Interviewer: What surface does the binder cover on this target, a STAS domain-containing protein from Actinomycetes?

Designer: A mostly helical patch, rich in leucine and other nonpolar residues, with a few charged side chains. Every structure and binding outcome we discuss is computed, not measured.

Interviewer: The target sequence is MDAPVFVVGPSARRADVPVLSARLAAIVRDTPADVVICDVRAITSPDAGTVDVLARLQLIARRLGYGIRLYGADPRLRALLLLTGLDEVLPVLSVDLVQVGREPEEREDPADVQERVDPGDLVT

The starting minibinder, of 68 residues, is SPESRRARLARLLRELGVPEAEELVAFFDDDEAMDAYRYLRRRRKRGEFPREAVRDMFLAYMEGRLPD

Co-folded model of the target and the binder:
Amino acid sequence: MDAPVFVVGPSARRADVPVLSARLAAIVRDTPADVVICDVRAITSPDAGTVDVLARLQLIARRLGYGIRLYGADPRLRALLLLTGLDEVLPVLSVDLVQVGREPEEREDPADVQERVDPGDLVT
Amino acid sequence: SPESRRARLARLLRELGVPEAEELVAFFDDDEAMDAYRYLRRRRKRGEFPREAVRDMFLAYMEGRLPD
Repeated sequence: MDAPVFVVGPSARRADVPVLSARLAAIVRDTPADVVICDVRAITSPDAGTVDVLARLQLIARRLGYGIRLYGADPRLRALLLLTGLDEVLPVLSVDLVQVGREPEEREDPADVQERVDPGDLVT
Repeated sequence: SPESRRARLARLLRELGVPEAEELVAFFDDDEAMDAYRYLRRRRKRGEFPREAVRDMFLAYMEGRLPD
């Protein structure tokens, strides 16, 4: 469950792919997972260049043995992925399934109030 | 001036029903745009479904397999 997280900033361009891919390779090299989470929350105005960068990073990750999953994809980015069909190789991660990189400090909440809906979970 | 290669690709994408064609042509430089244009024209001439042809074109481009 410990997929590495790779952040892509809002100004990433095709010319940055060599540097981004070197950083991607360094991040995945030390993990046993076969998936890397690509955090794209900072990209609030995605365009076709965004898709180009991410698709090229996916090709590189795949050759390293890793699949990319996008976290925090803006609706416009998701629409562009559907339009190009690249959503098949750049799947968007559901927020409900992302637990590793979201709230690490919260799990250390001393009160341990995680039992939020315990009794209400009627199994009926 | 004559229609640029990117503009020609954008027009073809619009004819194929791609609503954000101008954004998508930013994917390509001029030579790449011509390769993509010829690929889509060939697929359209064969009567293939436009969305699948567009998807296949982008995947082929990413793999370096667009024909000249």

Does E to K at position 23 weaken binding?

Designer: The starting design has no reliable placement on the target, so E23, in helix 2, has no assignable partners. Yes, predicted binding is weaker, and the placement stays uncertain.

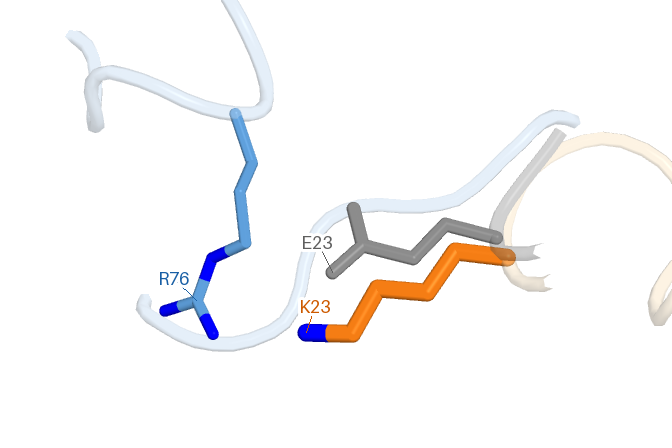
E to K at position 23 near target R76, old binder overlaid on the new pose, with the old side chain gray, the new orange and target residues blue. Only one of the repeated predictions is pictured each time, with dashes for its possible hydrogen bonds; the text counts only contacts that most of the models share.

Interviewer: How would you describe the impact of R to N at position 55, in helix 4?

Designer: R55's partners are likewise unknown. The predicted impact is negative, with no dependable structure to explain it.

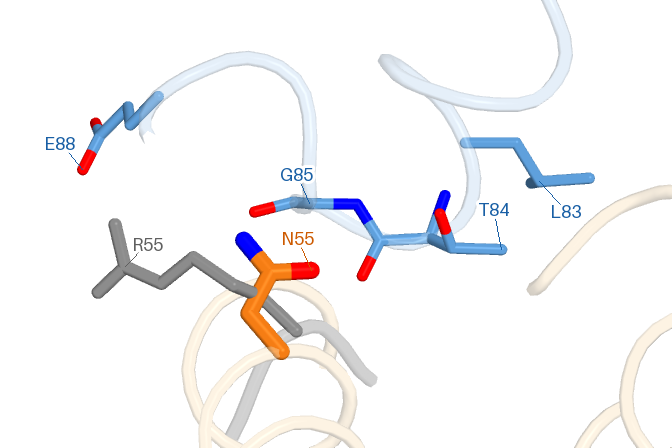
R to N at position 55, with target L83, T84, G85 and E88.

Interviewer: Is F to L at position 58 expected to enhance or reduce affinity?

Designer: F58, also in helix 4, has unresolved contacts. A reduction is expected, and the mutant remains unplaced.

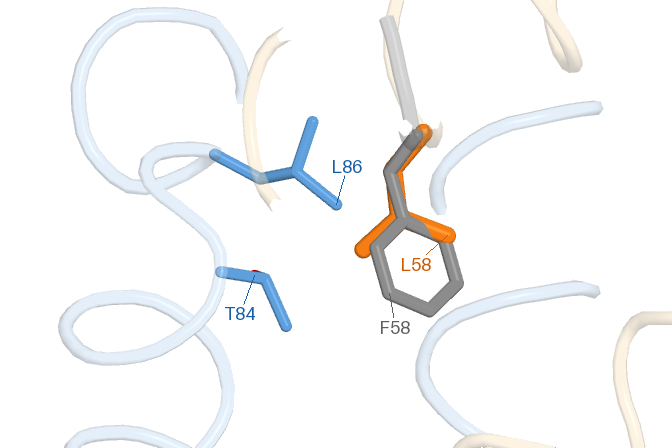
F to L at position 58 near target T84 and L86, old binder overlaid on the new pose.

Interviewer: Does L to I at position 24 make a weaker binder?

Designer: L24 lies in helix 2, its partners uncertain. Yes, modelled binding weakens, again without a trustworthy complex.

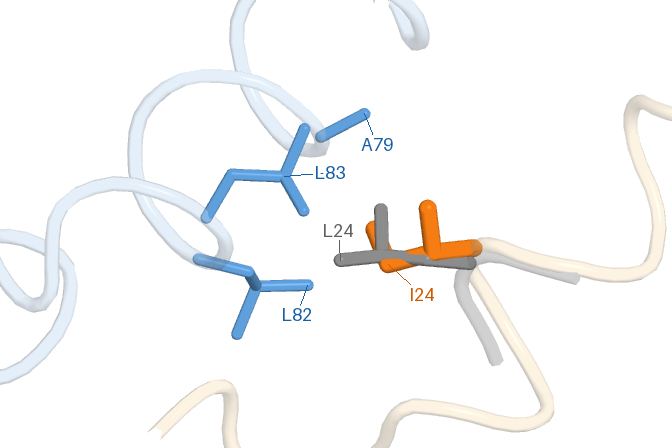
L to I at position 24 near target A79, L82 and L83, old binder overlaid on the new pose.

Interviewer: What is the effect of F to S at position 58?

Designer: F58's contacts are still undefined. The predicted effect is negative, for no visible reason, so the starting sequence remains the best design so far.

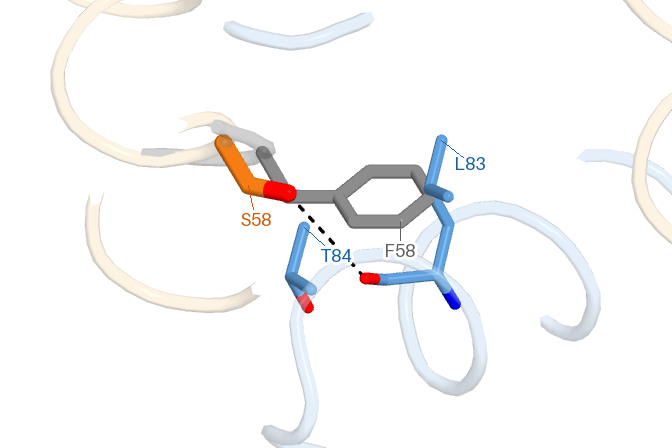
F to S at position 58 near target L83 and T84, old binder overlaid on the new pose.

Interviewer: Should E to G at position 20 raise or lower affinity?

Designer: E20 is a loop residue without assignable contacts. Affinity is expected to rise, and the mutation is kept. The binder now has a credible placement, with G20 grazing target L83. Shedding bulk or charge beside that leucine may help.

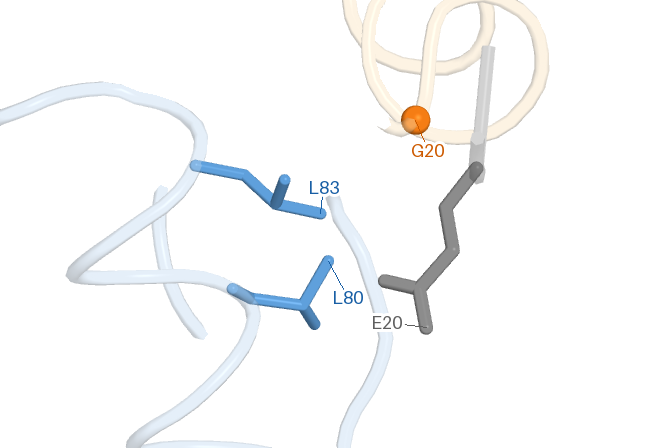
E to G at position 20, with target L80 and L83.

Interviewer: Does L to M at position 16 weaken that design?

Designer: L16, in helix 1, makes no consistent target contact. Predicted binding is much stronger, in fact, and M16 is carried forward with G20. Methionine makes no consistent contact either, so the contacts don't explain the gain.

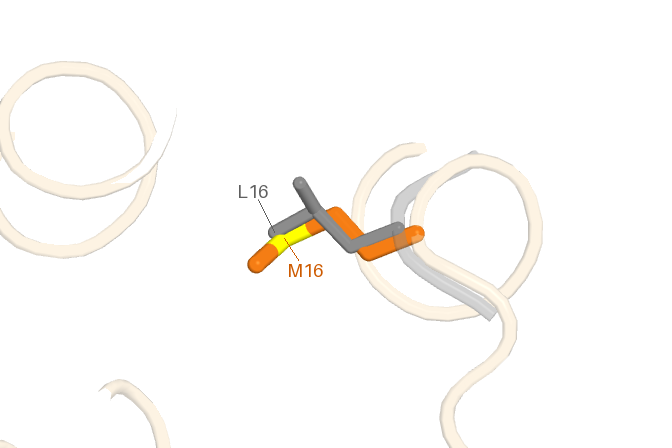
L to M at position 16, with no target residue close enough to draw.

Interviewer: What impact does E to L at position 63 have?

Designer: E63, in helix 4, rests against target L59. The prediction is negative. Leucine keeps that contact, and binder R51 gains a hydrogen bond to the backbone of target L82, so the loss has no obvious cause.

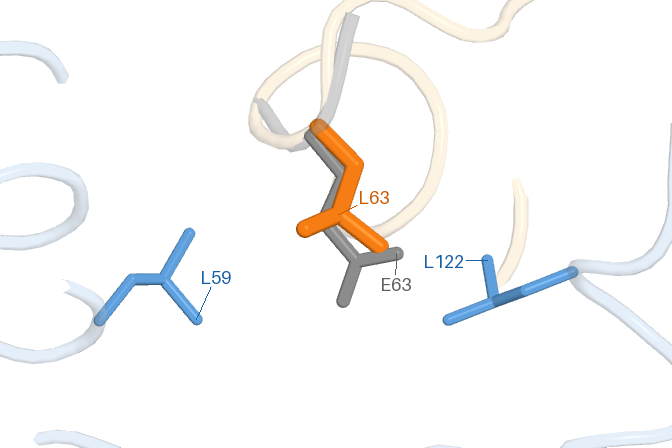
E to L at position 63 near target L59 and L122, old binder overlaid on the new pose.

Interviewer: Is P to M at position 19 enhancing or reducing?

Designer: P19, in the loop, lies against target L83. It is expected to reduce affinity. Methionine only brushes that leucine, and the loop may miss proline's rigidity.

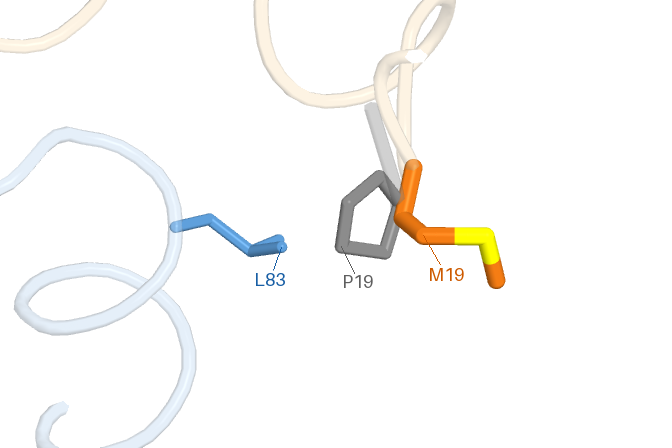
P to M at position 19, with target L83.

Interviewer: Does F to T at position 58 loosen binding?

Designer: In the best design so far, F58 sits against target T84 and L86. Yes, predicted binding is far weaker. The mutant loses its defined placement, perhaps because small, polar threonine cannot cover what the ring does.

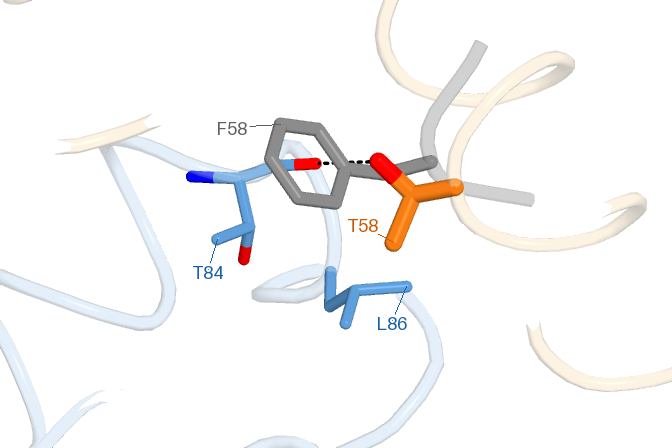
F to T at position 58, with target T84 and L86.

Interviewer: How would you rate E to F at position 63?

Designer: E63 touches target L59. The modelled impact is strongly negative, and the placement becomes uncertain. Since leucine also loses, this position may prefer a charged or polar side chain.

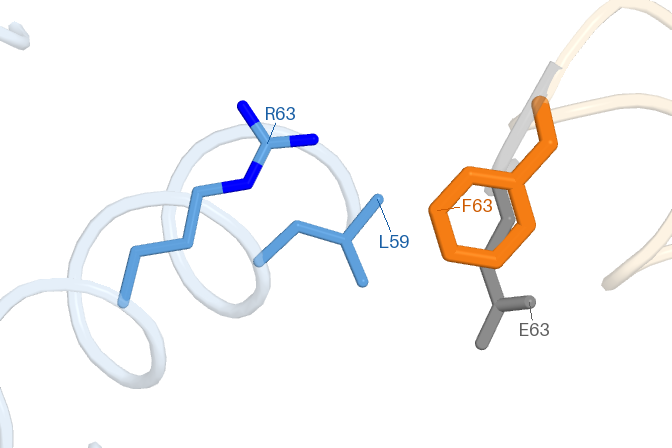
E to F at position 63, with target L59 and R63.

Interviewer: Should F to I at position 27 enhance or reduce affinity?

Designer: F27, in helix 2, nestles against target A48, V51 and T84. A large reduction is expected. No reliable complex remains, suggesting that isoleucine cannot fill the space over these small residues.

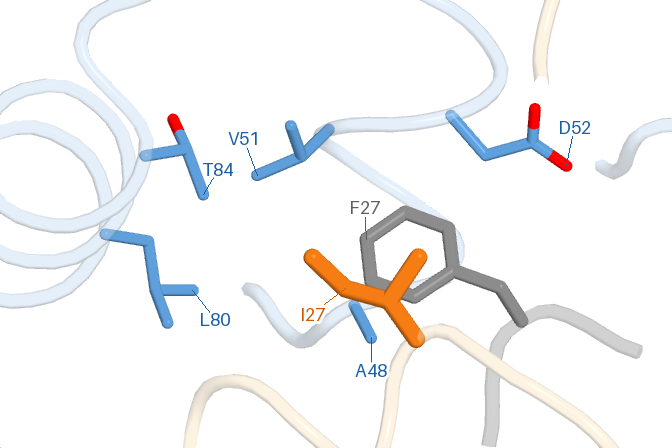
F to I at position 27, with target A48, V51, D52, L80 and T84.

Interviewer: Is the binder weaker with P to W at position 19?

Designer: P19 leans on target L83. Yes, it is predicted to be much weaker. Tryptophan still packs there, so, as with methionine, the cost may lie in the loop's shape.

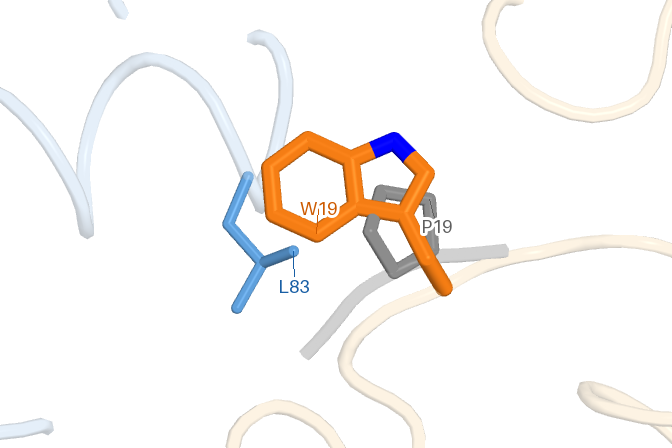
P to W at position 19, with target L83.

Interviewer: How does M to Y at position 62 affect binding?

Designer: M62, in helix 4, contacts target D52 and A55. The predicted effect is strongly positive, and Y62 joins M16 and G20. Tyrosine keeps those contacts, reaches target R56 and L86, and hydrogen bonds to D52. A broad ring with a hydroxyl tip probably suits this meeting of nonpolar and charged surface.

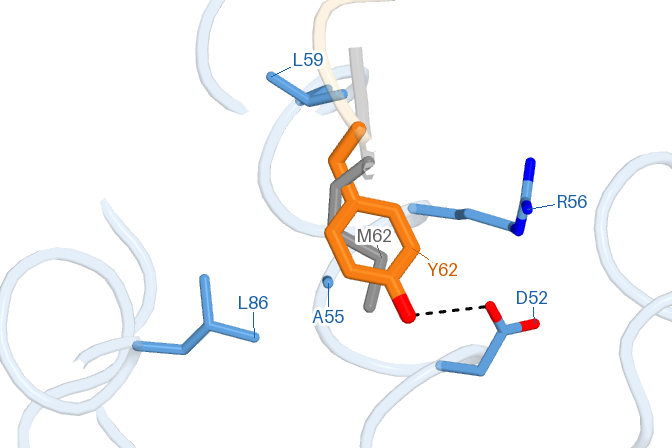
M to Y at position 62, with target D52, A55, R56, L59 and L86.

Interviewer: On this background, does F to L at position 58 raise or lower affinity?

Designer: F58 still covers target T84 and L86. Affinity is expected to fall sharply. Leucine retains only T84, while binder Y62 loses target L86 and binder L59 loses target V89, although binder E63 regains target L59. The ring seems to support its neighbours' packing as well as its own.

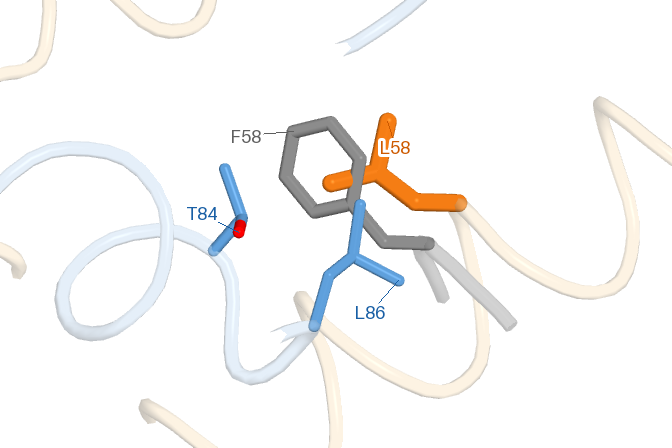
F to L at position 58, with target T84 and L86.

Interviewer: Does Y to E at position 62 weaken binding?

Designer: Y62 hydrogen bonds to target D52 and touches A55, R56 and L86. Yes, greatly, in the prediction. The mutant has no settled placement, plausibly because glutamate removes the ring and brings negative charge toward D52.

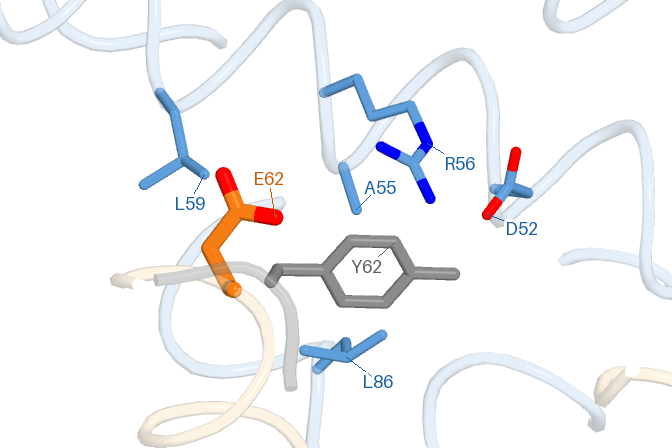
Y to E at position 62 near target D52, A55, R56, L59 and L86, mutant overlaid on the earlier pose.

Interviewer: And the impact of Y to K at position 61?

Designer: Y61, in helix 4, hydrogen bonds to target R14. The computed impact is negative. Lysine loses that bond and sits near target R56, where the positive charges probably repel.

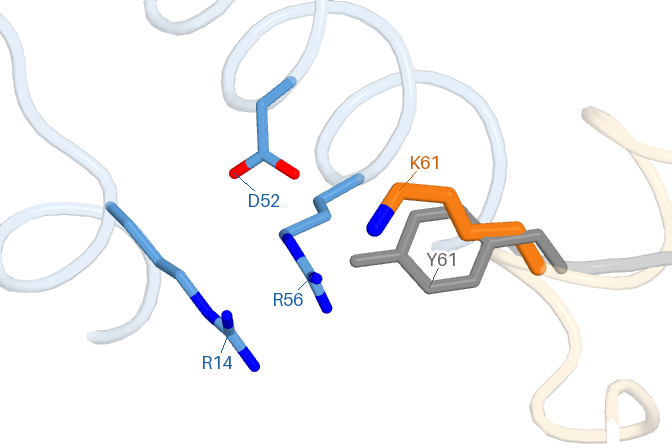
Y to K at position 61, with target R14, D52 and R56.

Interviewer: Is G to S at position 20 affinity-enhancing or affinity-reducing?

Designer: G20 just skims target L83. It is expected to be neither, so glycine stays. Serine makes fuller contact with L83, and either small, uncharged residue seems acceptable.

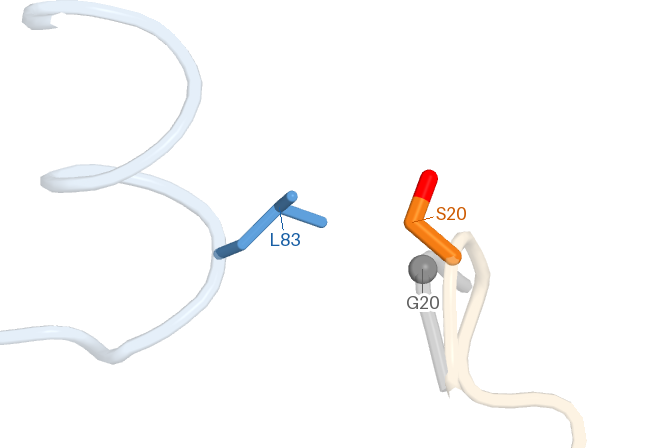
G to S at position 20, with target L83.

Interviewer: Which design is best overall?

Designer: The one combining L to M at position 16, E to G at position 20 and M to Y at position 62. It has a confidently modelled interface and is predicted to bind far better than the start.

Its sequence is SPESRRARLARLLREMGVPGAEELVAFFDDDEAMDAYRYLRRRRKRGEFPREAVRDMFLAYYEGRLPD

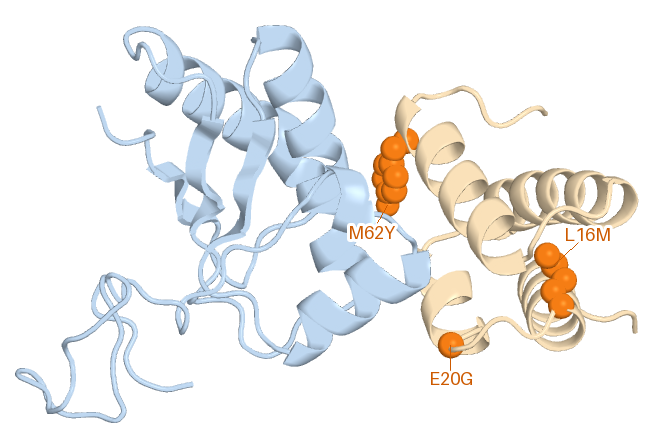
The whole final complex, target pale blue and binder pale orange, with side chains that differ from the start as orange spheres.

Interviewer: What does this target want from a binder?

Designer: The predictions favor aromatic rings: F27 over target A48, V51 and T84, F58 over target T84 and L86, and Y62 bonding to target D52. Beside target L83, they favor proline at binder position 19 and a small, uncharged residue at 20. Methionine at 16 is preferred without steady contact.

Binder E23, L24 and L59 add packing against target L80, L83 and V89, respectively. Binder Y61 hydrogen bonds to target R14, while binder E32 and R55 form salt bridges with target R14 and E88.

The predictions argue against replacing the binder's rings at 27, 58 or 62 with smaller side chains, or putting bulky residues at 19, positive charge at 61, negative charge at 62 or hydrophobic residues at 63.